Minibinder edits against the mRNA interferase EndoA

EndoA is a bacterial mRNA interferase, an enzyme that cuts messenger RNA. The site studied here was a surface of loops, strands and parts of helices, and the binder was a 64-residue design with two helices. All structures and binding effects described here are computational predictions, not measurements.

Target sequence: MKEKIICRGDLFYYDFGDNSGSVQSGERPVLVVQADDYNQNAPTIIVAAVTSVIKKRYLPSHIILGEEFGLKKPSMVLLEQIRTVNREDLREYIGTVDDDKLFRQINATLKKTFGLWVYKPEGKENIRCLCPKCLNDYIHNPDYIVRRLDPFAKRKDRCDKCDGDGWDYVVTDRYSSKKEKRGSNDRK

Starting binder: MLTKEERKRILLQMIKRMRRLHDQWVAIIDSGDNSDAAIARKDELERQMDAVWDEAHAFYESGQ

The predicted pose of the binder on its target:
């Protein structure tokens, strides 16, 4: 029996079986998202679900596909619904997403869906320990993006601006990705 | 009567329109703009996407 050739960007039929909630069920197309280095010999393949039915409102993780790739109906890849499947359980080959623009969009969307498309602050000088009062100076200022450095931290530290206790935050100028960052002032 | 080729071309045009609408909708989400104007535009884009999606599926079914 010949081994099936499986490449990233390929569409195959796959039977999801019975699932609850928003998770896809039944036989549906899937998009191969696993890297080709792994596809060559791996017993498992990582795929994203494809559907022609919108059960939920649209998400930024959705990609619109059509007949140009062998799909019968107008369809949507759900890049937030990732699953590992056995290689031998991939059924009939449908087609391949071989459009460069769509392929780059899928890649960027996966990065965003997995949180790999996050702001990258410059060095430690963007890290501030802020109590709730002092945090308000940044979180309500539209020029800044603020996130907790470690959401699982269990101990507070002394706030950088006062005697209160606070958490460490990454404080990033919203527009720093467009040019080299210099010191900025608070804007209210 | 439309040929198979003509039907495929028309359906592809609807798919491309859907992609353009979805791209615009995503751009608003990515901008972080939560103003009343941005919310209203998001809602309008969702209505337009629903209409195009329904039209595309109806067109597909009409050729089966």
């Amino acid at each position: 029996m010949k081994e099936k050739i499986i490449c990233r960007g390929d569409l195959f039929y796959y039977d999801f079986g019975d699932n609850s909630g928003s998770v896809q069920s039944g036989e549906r197309p899937v998009l191969v998202v696993q890297a080709d280095d792994y596809n060559q010999n791996a017993p498992t393949i990582i795929v994203a679900a494809v559907t022609s039915v919108i059960k939920k409102r649209y998400l930024p993780s959705h990609i619109i596909l059509g007949e140009e790739f062998g799909l019968k109906k107008p369809s949507m890849v759900l890049l937030e619904q990732i699953r590992t499947v056995n290689r031998e359980d991939l059924r009939e080959y449908i087609g391949t997403v071989d459009d460069d623009k769509l392929f780059r969009q899928i890649n960027a969307t996966l990065k965003k869906t997995f949180g790999l498309w996050v702001y990258k602050p410059e060095g430690k000088e963007n890290i501030r320990c802020l109590c709730p009062k002092c945090l308000n100076d940044y979180i309500h200022n539209p020029d800044y993006i603020v996130r907790r450095l470690d959401p699982f931290a269990k101990r507070k530290d002394r706030c950088d601006k006062c005697d209160g206790d606070g958490w460490d935050y990454v404080v990033t100028d919203r527009y720093s990705s467009k040019k080299e960052k210099r010191g900025s002032n608070d804007r209210k | 009567m439309l040929t198979k080729e003509e039907r495929k071309r028309i359906l592809l045009q609807m798919i491309k329109r859907m992609r353009r609408l979805h791209d615009q909708w995503v751009a608003i989400i990515d901008s972080g703009d939560n103003s009343d104007a941005a919310i209203a535009r998001k809602d309008e884009l969702e209505r337009q996407m629903d209409a195009v999606w329904d039209e595309a599926h109806a067109f597909y079914e009409s050729g089966q």

In the starting model, binder helix 1 lay across target L59, P60, I64 and E68, while helix 2 met target S52, I54, Y58 and P74. Each candidate was made from the running best and compared with it.

The first candidate, K8->D + L12->R + R19->G, was a poorer predicted binder. Binder R19 had formed a salt bridge with target E68, hydrogen-bonded to the I64 backbone and rested against I64 and L102; glycine only grazed I64. Binder R12 gave up most of leucine's contact with target E68, and D8 put a negative charge near target E67. Any of these could have contributed.

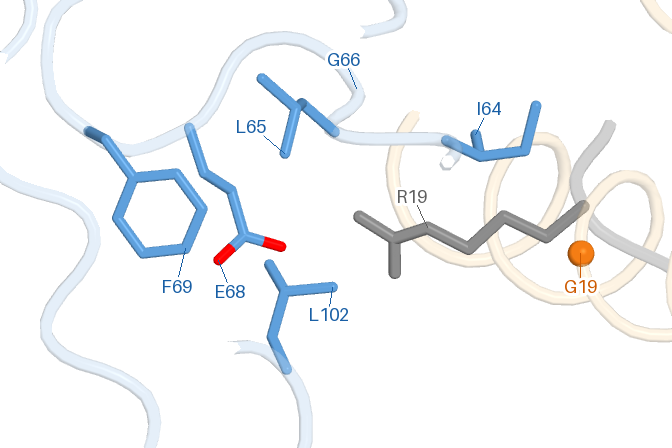
R19->G near target I64, E68 and L102, with the old side chain gray, the new one orange and target residues blue. The close-ups each come from a single predicted structure, whose polar contacts are dashed; the text follows the consensus of the predictions, so the two can differ.

With I29->V + D50->E + W53->Y, predicted binding was far weaker. No reliable placement emerged, so the new contacts were unknown. Binder I29 had only brushed target P60, but D50 had hydrogen-bonded to target Y58, and W53 had lain against target S52, I54, I64, P74, S75 and M76. Disturbing those helix 2 contacts was the likelier cause.

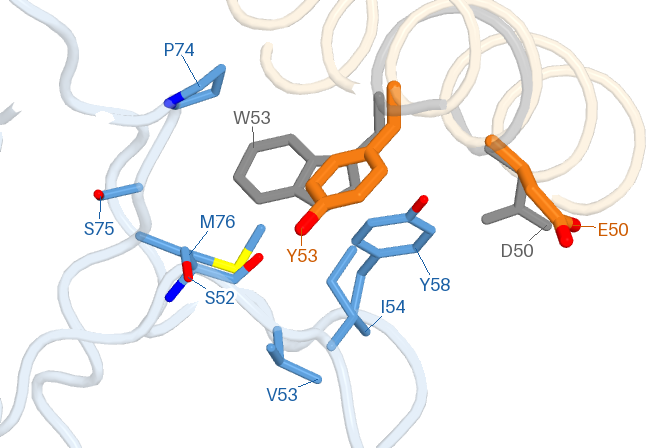
W53->Y and D50->E, laid onto the earlier design's pose, near target S52, I54, Y58, P74 and M76.

M18->L + D50->E + W53->M was computed to be strongly unfavorable. Binder L18 kept target I64 but lost Y58, E50 lacked aspartate's hydrogen bonds to target Y58, and M53 retained only target I54. A thin, flexible methionine probably could not cover the surface that tryptophan's broad ring had, although its share of the loss was not isolated.

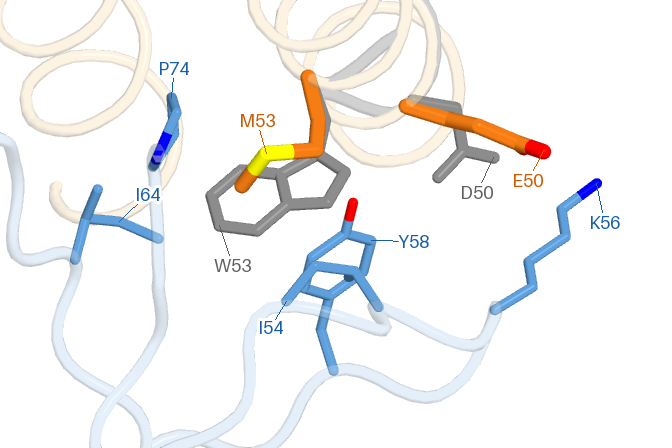
W53->M and D50->E near target I54, K56, Y58, I64 and P74, with the old binder laid onto the new pose.

R19->F alone gave a much poorer predicted binder, which could not be placed with confidence. Phenylalanine is bulky and greasy but can supply neither arginine's salt bridge to target E68 nor its hydrogen bond to the target I64 backbone. As glycine lacked both too, the position appeared to need those polar interactions.

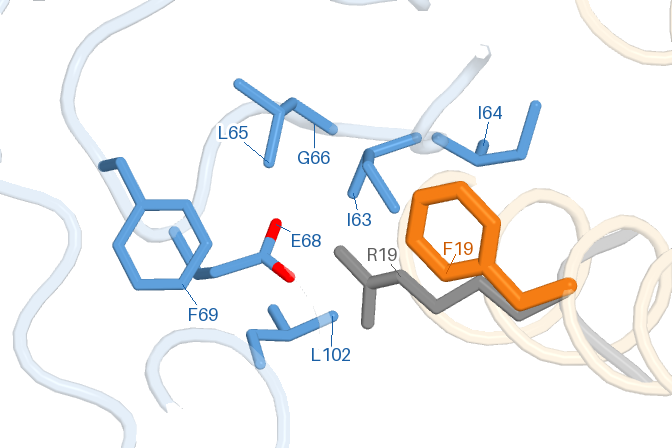
R19->F, laid onto the earlier design's pose, near target I64, E68 and L102.

After M49->G, in helix 2, predicted binding was much weaker. Methionine had leaned on target Y58, whereas glycine offered it a backbone hydrogen bond. Binder H22 gained contact with target Y58, but M18 lost it, and W53 lost target I64. Removing the side chain probably loosened this hydrophobic cluster, and glycine also tends to destabilize helices.

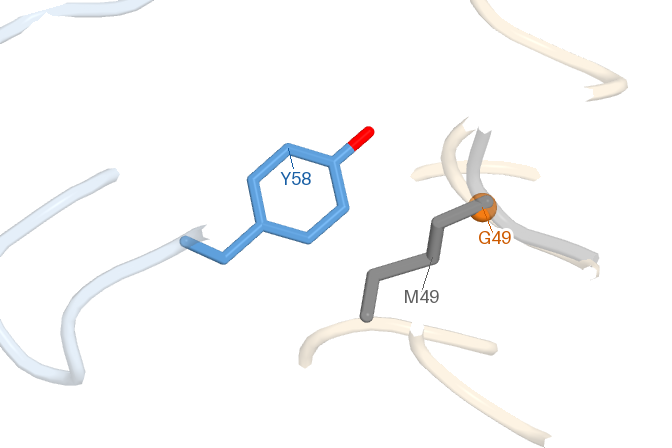
M49->G beside target Y58.

Q13->P, in helix 1, was computed to be favorable and became the running best. Neither residue touched the target consistently, but the binder shifted. At the end of helix 1, binder I29 gained a backbone hydrogen bond to target R147, D30 a salt bridge to R147, and S31 a backbone-to-backbone hydrogen bond with target E122, while I15 lost target I64. Proline may have bent the helix into this arrangement.

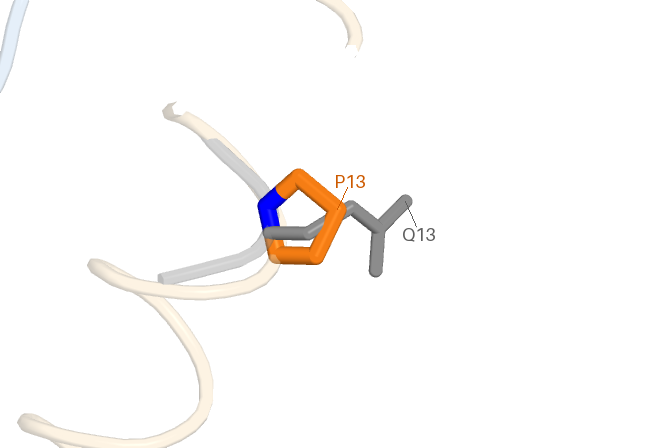
Q13->P, with the old binder laid onto the new pose and no target residue close enough to be drawn.

The next candidate carried N34->Q, in the loop between the helices, and was a poorer predicted binder. Asparagine had hydrogen-bonded to target N126 and the backbones of V171 and D173; glutamine made no lasting contact. The binder moved, losing its links from D30 to target R147 and from S31 to target E122. The same amide on a longer side chain apparently did not fit.

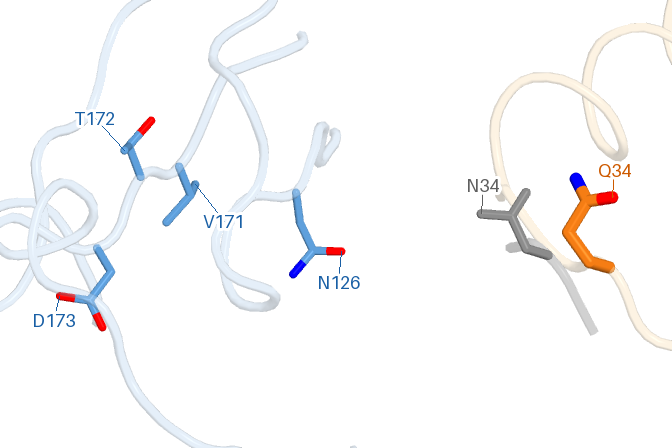
N34->Q near target N126, V171, T172 and D173.

L11->E + L12->E + I29->V weakened predicted binding. Binder E11 sat against the like-charged target E67, and E12 lost leucine's contact with target E68. Binder I29 had touched target P60 and I145 and made backbone hydrogen bonds to R147 and T172, but valine only skimmed P60 in a shifted pose. Charge repulsion and the smaller side chain were both plausible causes.

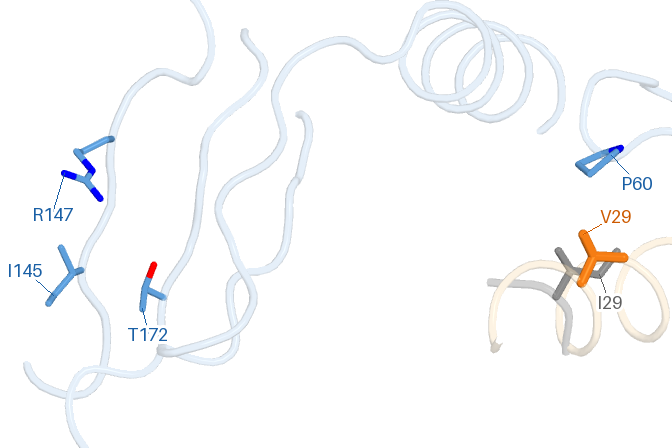
I29->V near target P60, I145, R147 and T172.

D50->E, this time alone, was computed to be unfavorable. Aspartate had nestled against target K56 and Y58 and hydrogen-bonded to Y58, while glutamate hardly reached that tyrosine. Since the charge was unchanged, side-chain length seemed to be what mattered. The loss was smaller than in the earlier combinations containing this edit, hinting that their other edits had also cost something.

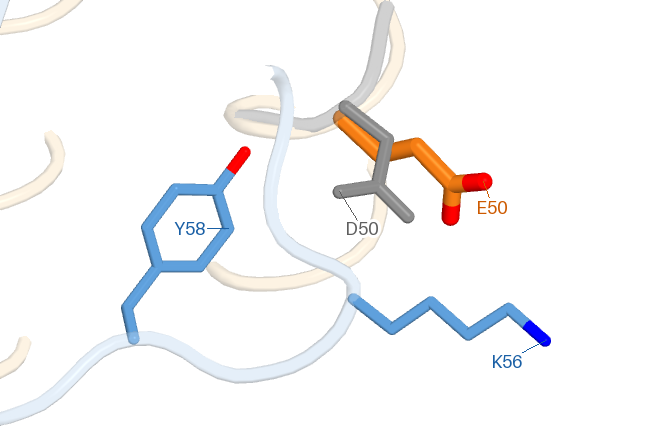
D50->E near target K56 and Y58.

For L12->G + D30->G + I39->P, predicted binding was far weaker. Binder D30 had formed salt bridges with target K112 and R147 and touched Y119; glycine kept only a faint contact with K112. Binder G12 lost target E68, P39 lost target Y175, and the pose shifted. All three substitutions can also disrupt helices, so none could be singled out.

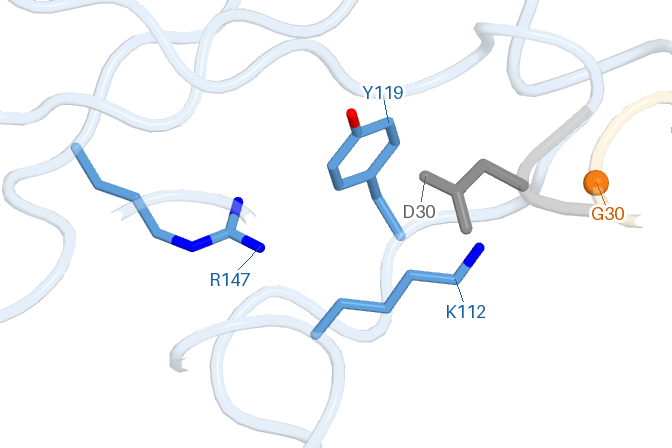
D30->G near target K112, Y119 and R147.

H57->F, in helix 2, produced a poorer predicted binder. Histidine had touched target S52, I54 and P74 and hydrogen-bonded to the P74 backbone. Phenylalanine kept only I54, and binder Y60 also lost target P74. The ring nitrogens that phenylalanine lacks probably helped seat this end of the helix.

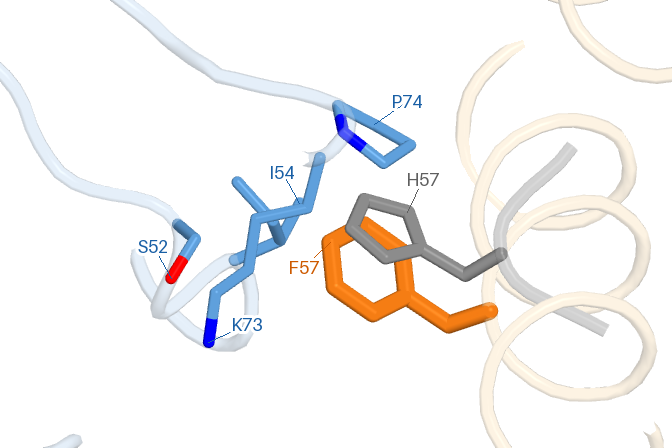
H57->F near target S52, I54, K73 and P74.

D54->E was computed to be very unfavorable. Binder D54 had formed a salt bridge with target K56, but glutamate found no stable partner. The distant links from binder D30 to target R147 and from S31 to target E122 also vanished. The longer side chain may have misplaced the charge, though this hardly explained so large an effect.

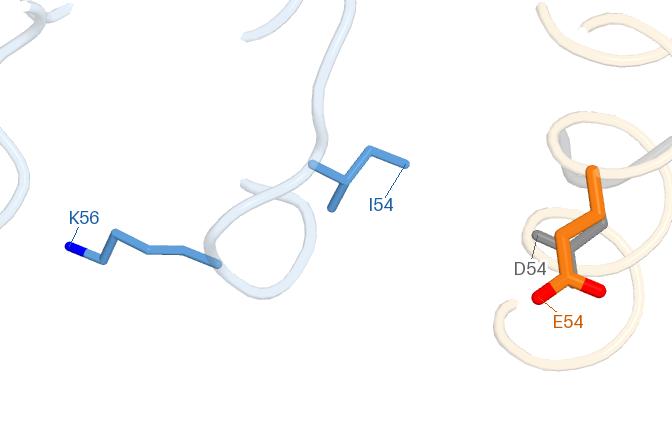
Binder D54->E near target I54 and K56.

With E46->K, predicted binding was stronger, and the edit was carried forward. In helix 2, glutamate had made only glancing contact with target Y58, Y175, S176 and S177. Lysine settled against Y175, perhaps because its long aliphatic stem suited the aromatic ring. Binder H22, W25 and I29 also gained contacts with target Y58, I145 and T172, respectively.

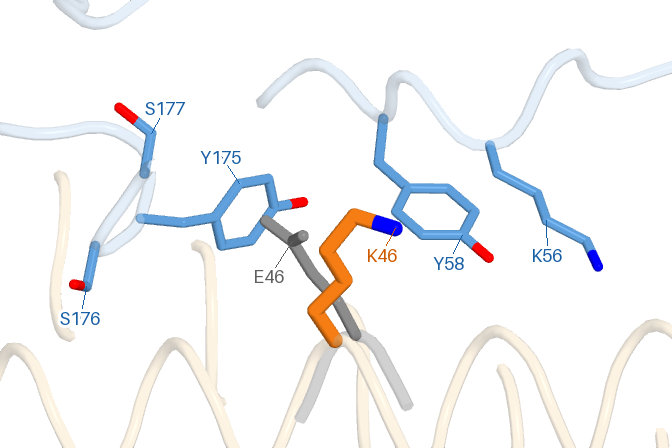
E46->K near target K56, Y58, Y175, S176 and S177.

K8->N + L11->A + A37->K was a better predicted binder and took over as the running best. Binder K8 had touched target E67 and made a backbone hydrogen bond to it; N8 lay against target E68 instead. Binder A11 gave up leucine's marginal contacts with target E67 and P74, and position 37 had no persistent contact before or after. Binder I15 and H22 gained target I64 but lost target G66 and Y58, respectively. These exchanges did not clearly explain the gain or credit any one edit.

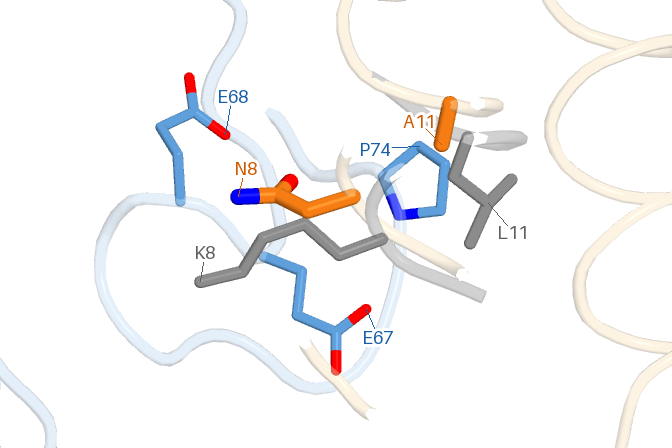
K8->N and L11->A near target E67, E68 and P74.

K4->R left predicted binding essentially unchanged and was not kept. Both side chains, at the start of helix 1, rested against target E67, and arginine added a hydrogen bond to its backbone. Either long, positive residue seemed adequate beside this acidic loop.

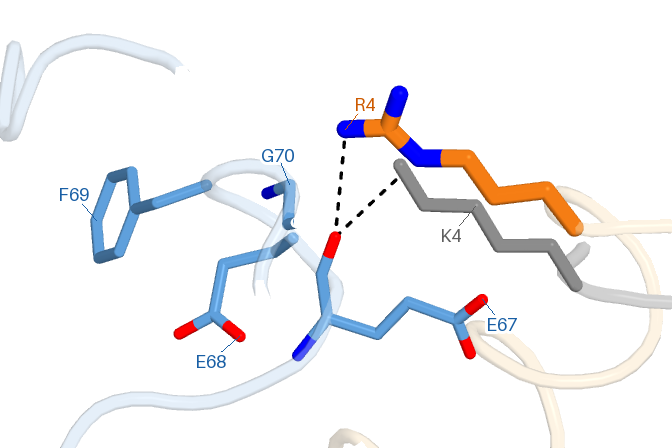
K4->R near target E67, E68, F69 and G70.

The best design overall carried K8->N + L11->A + Q13->P + A37->K + E46->K. It was a far better predicted binder than the start, and its interface was modelled with confidence.

Final binder: MLTKEERNRIALPMIKRMRRLHDQWVAIIDSGDNSDKAIARKDELKRQMDAVWDEAHAFYESGQ

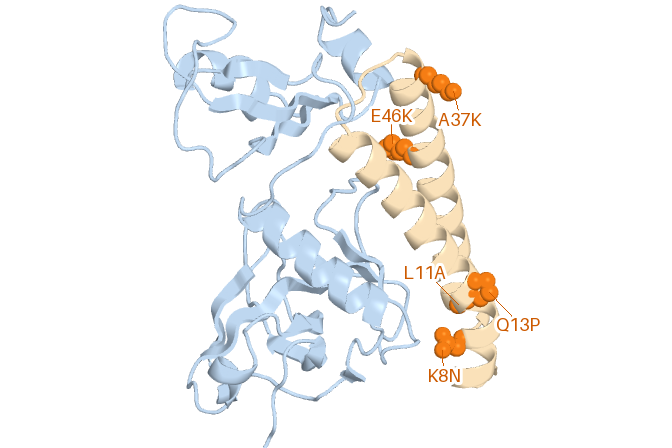
The whole final complex, with the target pale blue, the binder pale orange and side chains that differ from the start as orange spheres.

For this target, the predictions favored a hydrophobic center held by precisely sized polar residues. Binder M49 supplied bulk against target Y58, and W53, though never edited alone, appeared to need its broad ring against target I54, I64 and P74. The favored polar residues were binder R19 for target E68 and the I64 backbone, N34 for target N126 and nearby backbone, D50 for target Y58, D54 for target K56, and H57 for the target P74 backbone. Binder K46 suited target Y175, and P13 seemed to help indirectly, bringing I29, D30 and S31 to target R147 and E122.

The predictions disfavored lengthening binder N34, D50 or D54, putting phenylalanine in place of R19 or H57, and cutting M49 back to glycine. On evidence from combined edits only, they also argued against removing the charge of binder D30 or adding acidic residues beside target E67 and E68.